# Nanobody variants against a Bacteroidota sorting domain protein

The target was a secretion system C-terminal sorting domain-containing protein from Bacteroidota.

Target sequence: MNLNKAIFLVALLTVAHFSYGQFREEGFGHNSPDLIKQVQVYPNPAIEFLSLKFETPQARKVRLTVYNILGNTLEVETEIVDEHEIKLKVKELATGYYFVSVRDEQAGLRGTYKFLKR

Starting nanobody, numbered sequentially along the chain: DVQLVESGGGLVQPGGSLRLSCAASGFTFILSVMGWFRQAPGKEREFIGAIVVAIGETYYAVSEKGRFTISRDNSKNTLYLQMNSLRPEDTAVYYCAAATSFDYYEYDPESYDYWGQGTLVTVSS

In silico complex, binder last:
Amino acid sequence: MNLNKAIFLVALLTVAHFSYGQFREEGFGHNSPDLIKQVQVYPNPAIEFLSLKFETPQARKVRLTVYNILGNTLEVETEIVDEHEIKLKVKELATGYYFVSVRDEQAGLRGTYKFLKR
Amino acid sequence: DVQLVESGGGLVQPGGSLRLSCAASGFTFILSVMGWFRQAPGKEREFIGAIVVAIGETYYAVSEKGRFTISRDNSKNTLYLQMNSLRPEDTAVYYCAAATSFDYYEYDPESYDYWGQGTLVTVSS
């Protein structure tokens, strides 16, 4: 069974559908999976900081939200390093698992990444 | 020994609704991403949607927008799929899946470590 085709049918949020009003990009409207692969999140485990590195110049366009395992949002200081990189200052977080959600509403981008703080 | 057990499938008329459940055990549910997939006869397995269990954030295939809702109950380690406005084209075996070594959200079925046996949904007059 060719499962890769089923994956290309998937989209998260906003569809940058390329149909000209008649055709929906349901089979080709893969907004978020391609962009999820375009973000590197490191180091994992993290000690003092967590870097998000974007292949495109998105650092000033995204909104980040950090969650603990209970789903509570946390205030975490961020530093924009350049157009392609944001650092989260995680030093003061307790040891454990956390999630960072990345959203660019104008580009229809979203993704969520799990990391371990040590 | 990880187990995912789907239930709630059956015969339903067009326009009807059905709620599927997936009982999970043998792994840390709250640290996982859980997904719903389906496979119609003679077709490839199709992604429906996924949920980041800890935070409740959901992701859906474009074709399923608005008709299907994924939820979970962390106290019962159970994943749900609410399906509304069902059509004959929704006839398929529905599978739940778990990604437990997941550093980021994945739509690819090969990224899911564990799979249920499936529950059949038939939409017919």

All structures and binding outcomes here came from prediction, and none was measured.

## CDR1 and the CDR3 flank

The first mutant, L31V/Y107W, was predicted to be damaging. Binder V31 kept leucine's contact with target Y97 and its backbone hydrogen bond to target K114, and also reached target I69. Tryptophan left the tyrosine's site on target H30, S32 and P33 for L35 and T112, while the shifted binder's I55 lost target F99. Either edit could have been responsible.

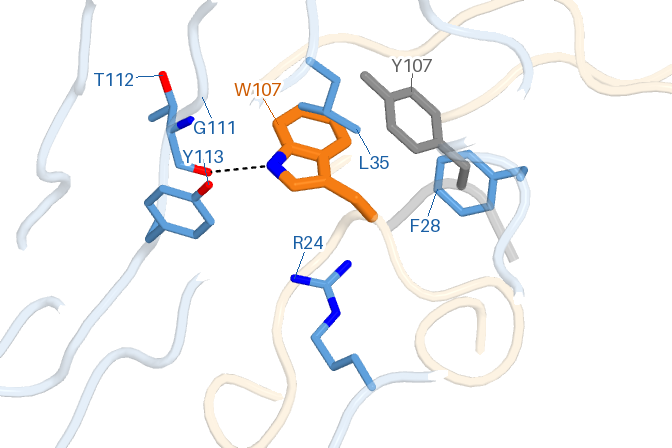
Y107W near target L35 and T112, with the old binder overlaid on the new pose, the old side chain gray, the new one orange and target residues blue. Each close-up shows one of several predicted models, with close polar atoms joined by dashes; the discussion ignores those that don't recur across predictions.

L31H alone was expected to hurt. Histidine lay against target I69, giving up Y97 and the backbone bond to K114, and binder A54 lost target I69. A polar ring probably suited this greasy spot less well than leucine.

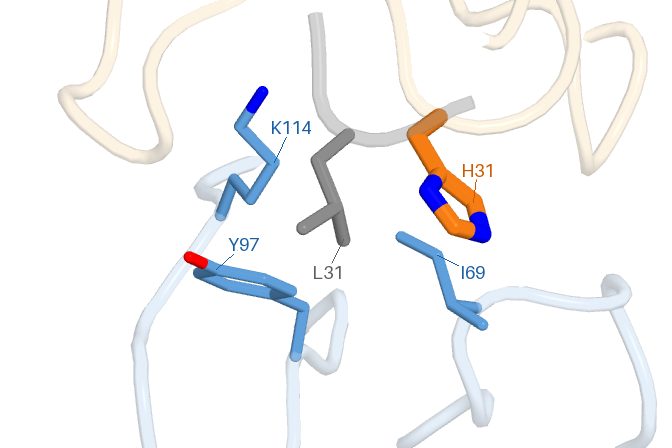
L31H with target I69, Y97 and K114.

Y107M was predicted to be tolerated, with no gain, and was not kept. Methionine met target N31 and S32 in place of H30, S32 and P33, suggesting that this loop did not require an aromatic partner.

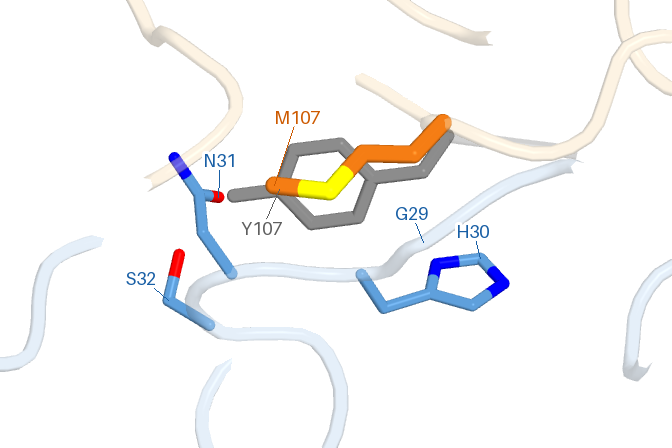
Y107M beside target H30, N31 and S32, with the old binder overlaid.

## CDR2, CDR3 and the target's strands

The prediction for I55L/Y104F was that it would hurt. Leucine preserved the contacts with target Y67 and F99, but phenylalanine only grazed target T112, whereas tyrosine had rested on target Y113. That pointed toward binder position 104, without isolating it.

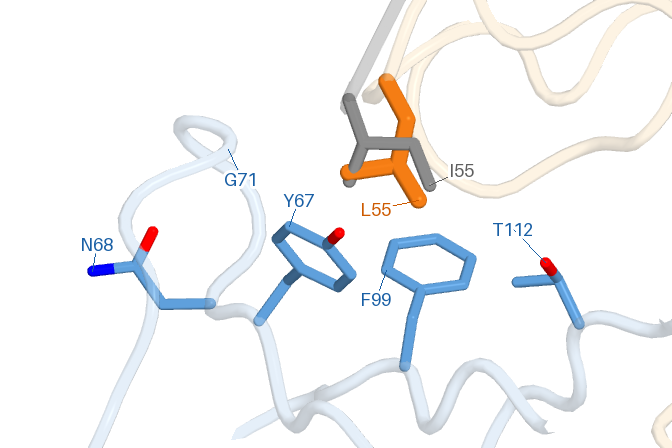
I55L with target Y67 and F99.

I55S/D108L was predicted to be severely damaging, and the binder could not be placed reliably. Binder I55 had covered target Y67 and F99, while binder D108 had only brushed target N4. Taking a hydrophobic partner from two aromatic rings seemed the likelier cause.

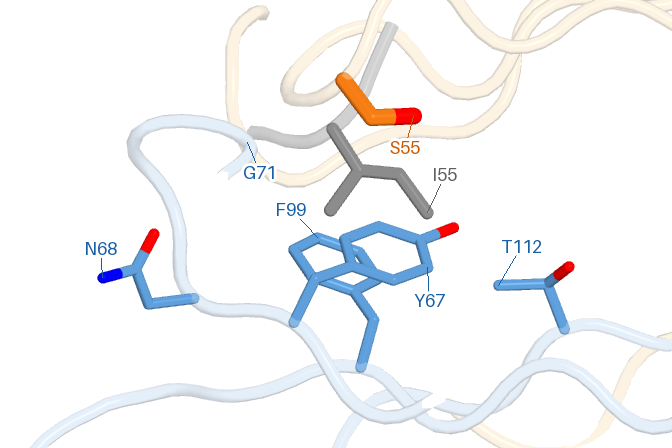
I55S with target Y67 and F99.

D103T was expected to make little difference and was set aside. Threonine lost the main-chain hydrogen bond to target K114, and binder I55 slipped off target F99. New contacts may have compensated, including a salt bridge from binder K65 to target D34 and binder F102 against target N44.

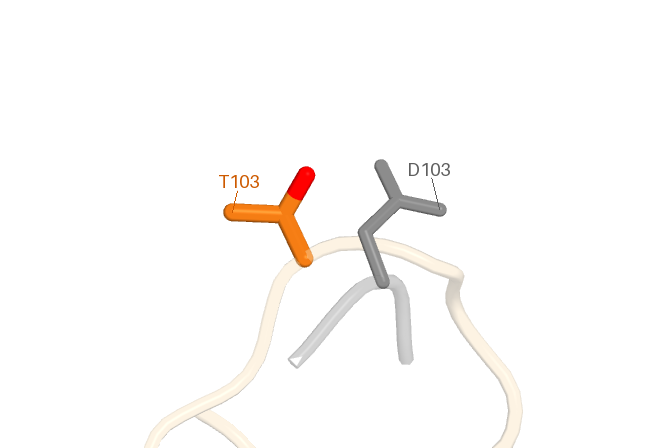
D103T with the old binder overlaid and no target residue near enough to draw.

L31M/A54R was expected to hurt badly. No dependable binding mode emerged to replace the one with binder L31 on target Y97 and binder A54 on target I69 and F99. A long, charged arginine plausibly could not fit alanine's hydrophobic site, though methionine may have contributed.

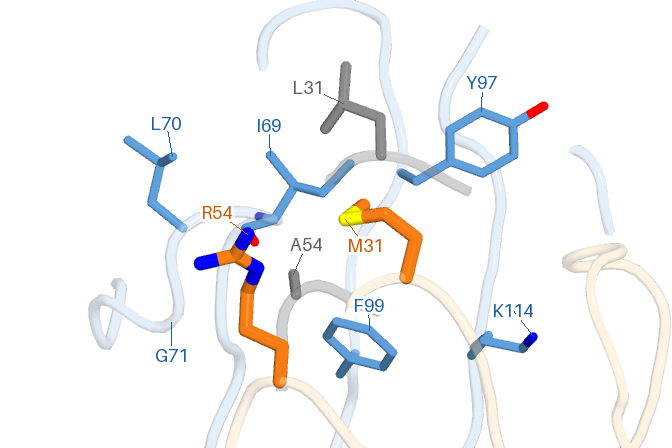
L31M/A54R with target I69, Y97 and F99.

Y104W was predicted to be advantageous and became the best design so far. Where tyrosine had leaned on target Y113, tryptophan lay against target F99 and K114 and hydrogen-bonded to the T112 backbone. An indole offers both a broad nonpolar face and an NH donor, which probably suited these strands. As the binder resettled, its F102 gained target N44 and Y97, and its Y59 bonded to the target T112 backbone.

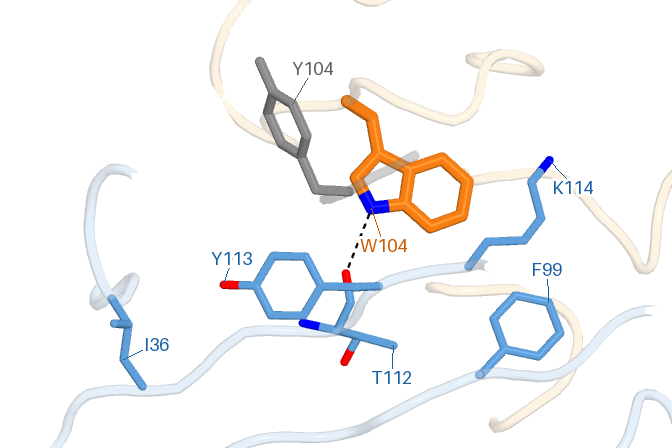
Y104W among target F99, T112, Y113 and K114.

On that background, A54M was predicted to be very damaging. Alanine's fit against target I69 and F99 gave way to an uncertain placement of the binder. Since methionine is also hydrophobic, this single edit suggested that size was the problem.

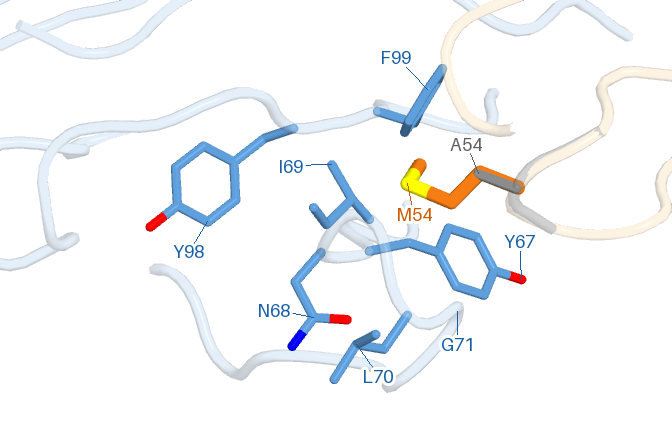
A54M laid onto the earlier pose, near target I69, G71 and F99.

Y59E/F102Q was expected to hurt. Binder Y59 had contacted target P33, L35, R110 and T112, of which glutamate kept only R110. Binder F102 had spread over target N44, Y97, K114, F115 and L116, whereas glutamine merely skimmed K114. Losing either ring could have explained the result.

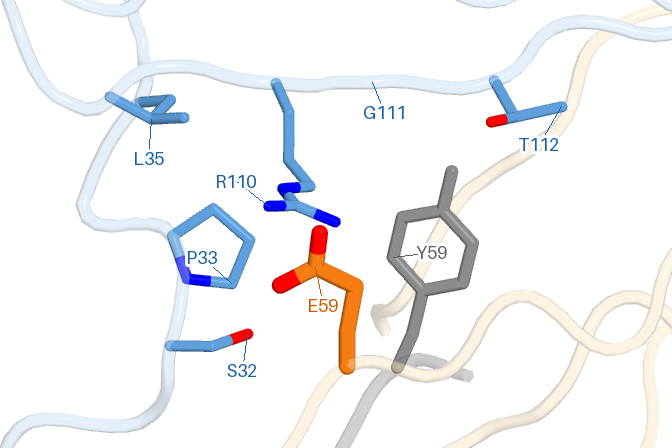
Y59E with target P33, L35, R110 and T112.

The E57Q mutant was predicted to be damaging. Glutamine retained the hydrogen bond to target T112 but lost the one to target S101 and the salt bridge with target R103. The two side chains are nearly the same shape, so the negative charge probably mattered beside the target's arginines.

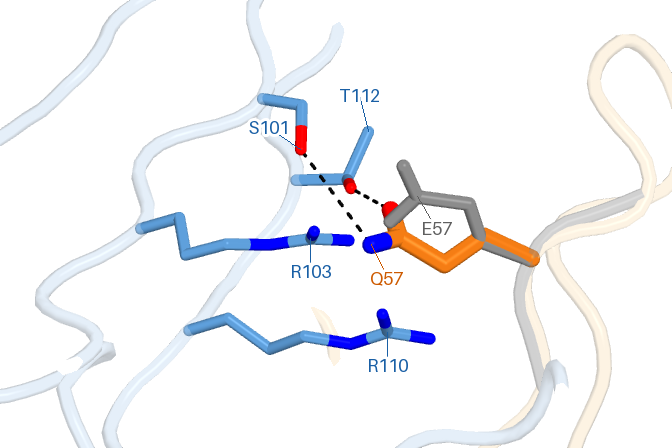
E57Q near target S101, R103, R110 and T112, with the old binder overlaid.

A54V/T100Q was expected to hurt greatly. Valine still touched target I69 and F99, and glutamine kept the backbone bond to target K114, so the edited residues' contacts did not explain the drop. However, binder I55 lost target F99 and binder F102 lost target F115. Extra bulk at position 54 may have displaced the binder, although T100Q could not be excluded.

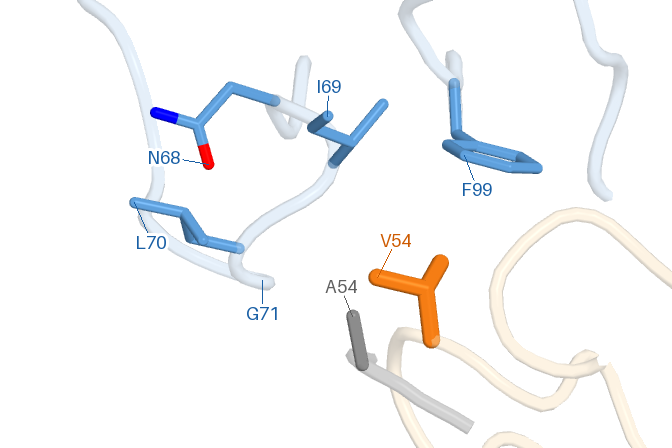
A54V beside target I69, G71 and F99.

## CDR1 and the span of CDR3

V33L/Y105D was expected to help, and both edits joined Y104W in the best design so far. Binder position 33 made no lasting target contact before or after, and aspartate only brushed target I36 and K37, where tyrosine had had no steady partner. Binder E106 gained a hydrogen bond to the target T112 backbone as binder E57 lost its bond to that residue. These contacts left the gain largely unexplained.

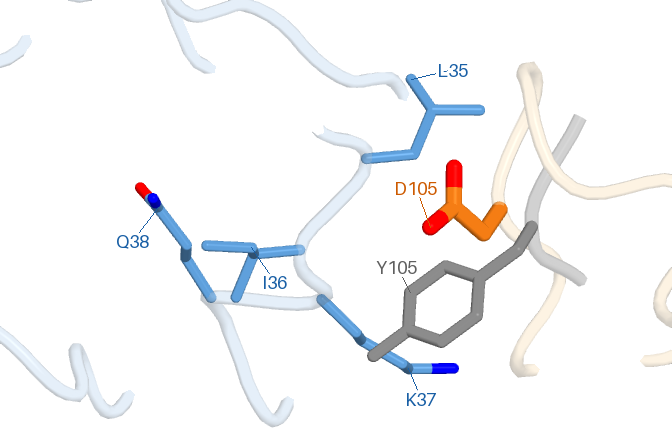
Y105D near target L35, I36 and K37.

S32A in the binder was predicted to be neutral and was not carried forward. Neither serine nor alanine engaged the target consistently.

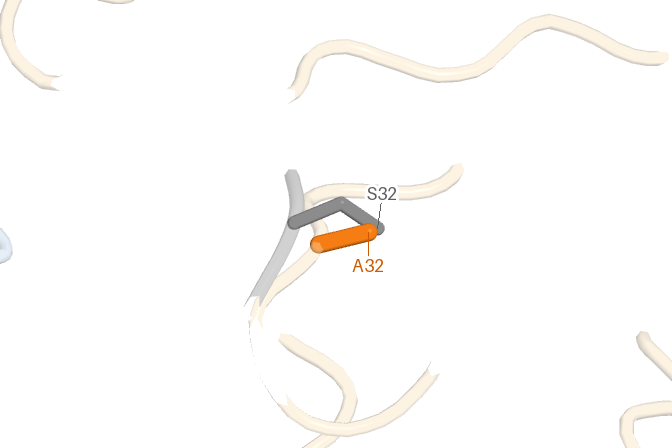
Binder S32A, with no target residue within drawing range.

F102L/E106F came out as tolerated in the prediction, leaving the best design so far unchanged. Leucine reached the same target patch around Y97 and F115, suggesting that an aliphatic side chain could serve there. Binder F106 traded glutamate's bond to the target T112 backbone for contact with target L35 and T112.

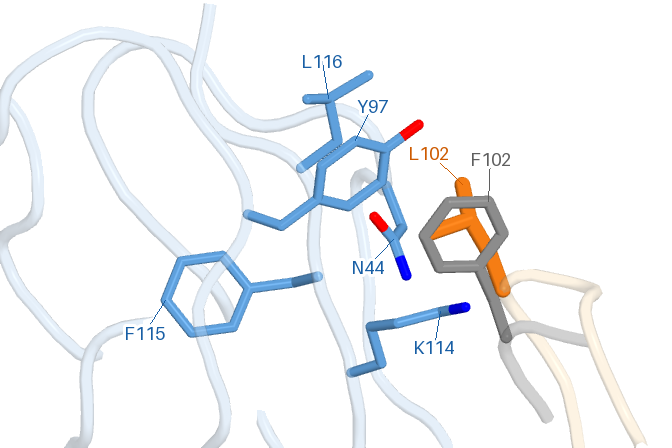
F102L with target N44, Y97, K114, F115 and L116.

F102G/Y107S was predicted to be damaging. Glycine left that patch almost bare, only grazing target Y113 and K114, while serine found target P33 in place of a tyrosine that by then had no stable contact. The missing side chain at binder position 102 was the more plausible cause, perhaps with added loop flexibility.

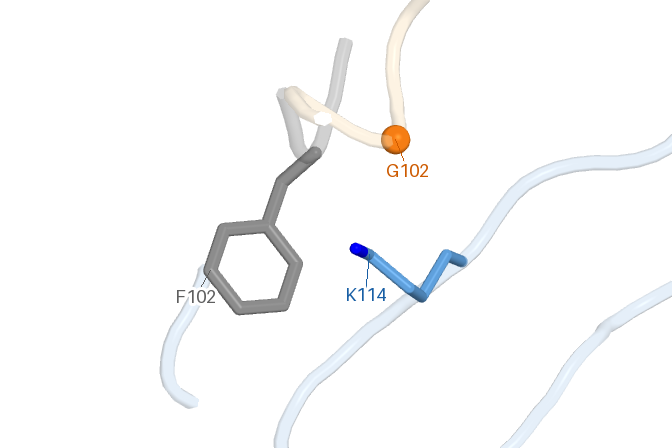
F102G near target K114, with the old binder overlaid.

For T58M/E106P the predicted effect was advantageous, and this mutant became the best design so far. Methionine kept threonine's backbone bond to target R110. Proline gave up the bond to the target T112 backbone and settled against target L35, while binder Y107 gained target S32 and a hydrogen bond to target D34. Binder E57 exchanged target S101 for T112, and binder Y59 lost target G111 and its bond to the T112 backbone. Proline may have steadied CDR3 against the target loop, but neither edit was tested alone.

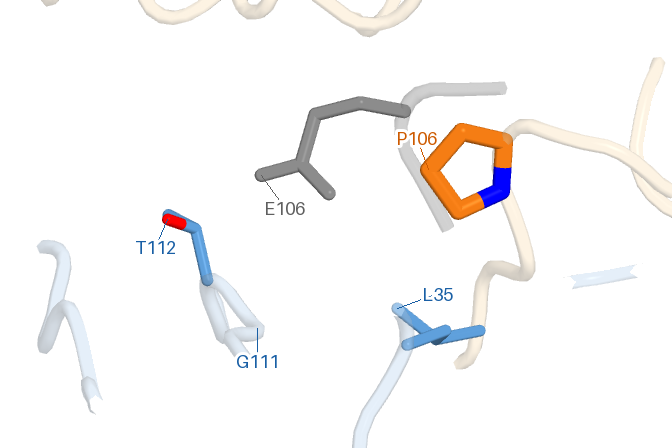
E106P with target L35, G111 and T112.

L31F/A54K was predicted to be highly damaging. The complex could no longer be modelled with confidence, leaving no reliable counterpart to the contacts with target Y97, K114, I69 and F99. Lysine fitted the pattern of the other enlargements of binder A54, though phenylalanine may have added to the harm.

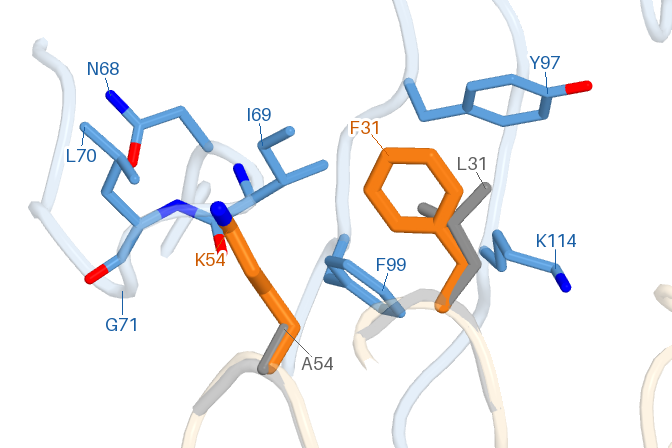
L31F/A54K laid onto the earlier pose, near target I69, Y97, F99 and K114.

## The whole interface

The best design overall carried V33L/T58M/Y104W/Y105D/E106P. It was predicted to be far better than the start, with a confidently modelled interface.

Its sequence: DVQLVESGGGLVQPGGSLRLSCAASGFTFILSLMGWFRQAPGKEREFIGAIVVAIGEMYYAVSEKGRFTISRDNSKNTLYLQMNSLRPEDTAVYYCAAATSFDWDPYDPESYDYWGQGTLVTVSS

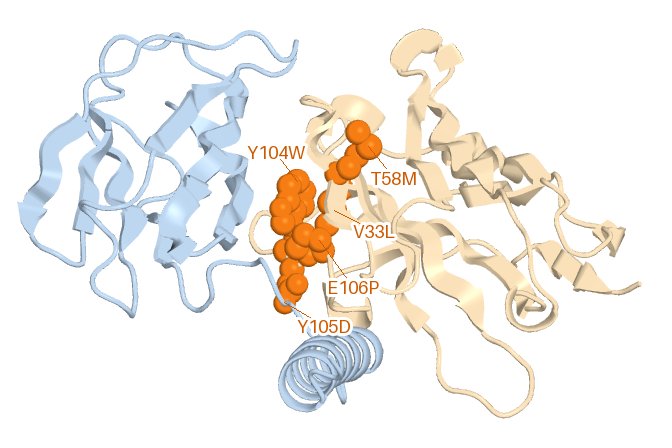
The whole complex, with the target pale blue, the binder pale orange and side chains that differ from the start as orange spheres.

The predictions favored hydrophobic cover for target Y67, I69, Y97 and F99, supplied by binder L31, V52, A54 and I55. Beside it, they favored an acid at binder position 57 facing target R103 and R110, and retained tyrosine at binder position 59. Backbone hydrogen bonds tied binder positions 31, 100 and 101 to target K114, and binder position 58 to target R110.

In CDR3, tryptophan at 104 had the clearest support, and position 102 appeared to need a substantial hydrophobic side chain, phenylalanine or leucine. Binder D105, P106 and Y107 lined the target loop from S32 to L35, where the predictions allowed more variety.

The main thing to avoid was enlarging binder A54, since every mutant that did so was predicted to be much worse. The predictions also disfavored histidine at binder position 31 and neutralizing E57 and, on evidence from paired edits only, small or polar replacements at 55, 59 and 102.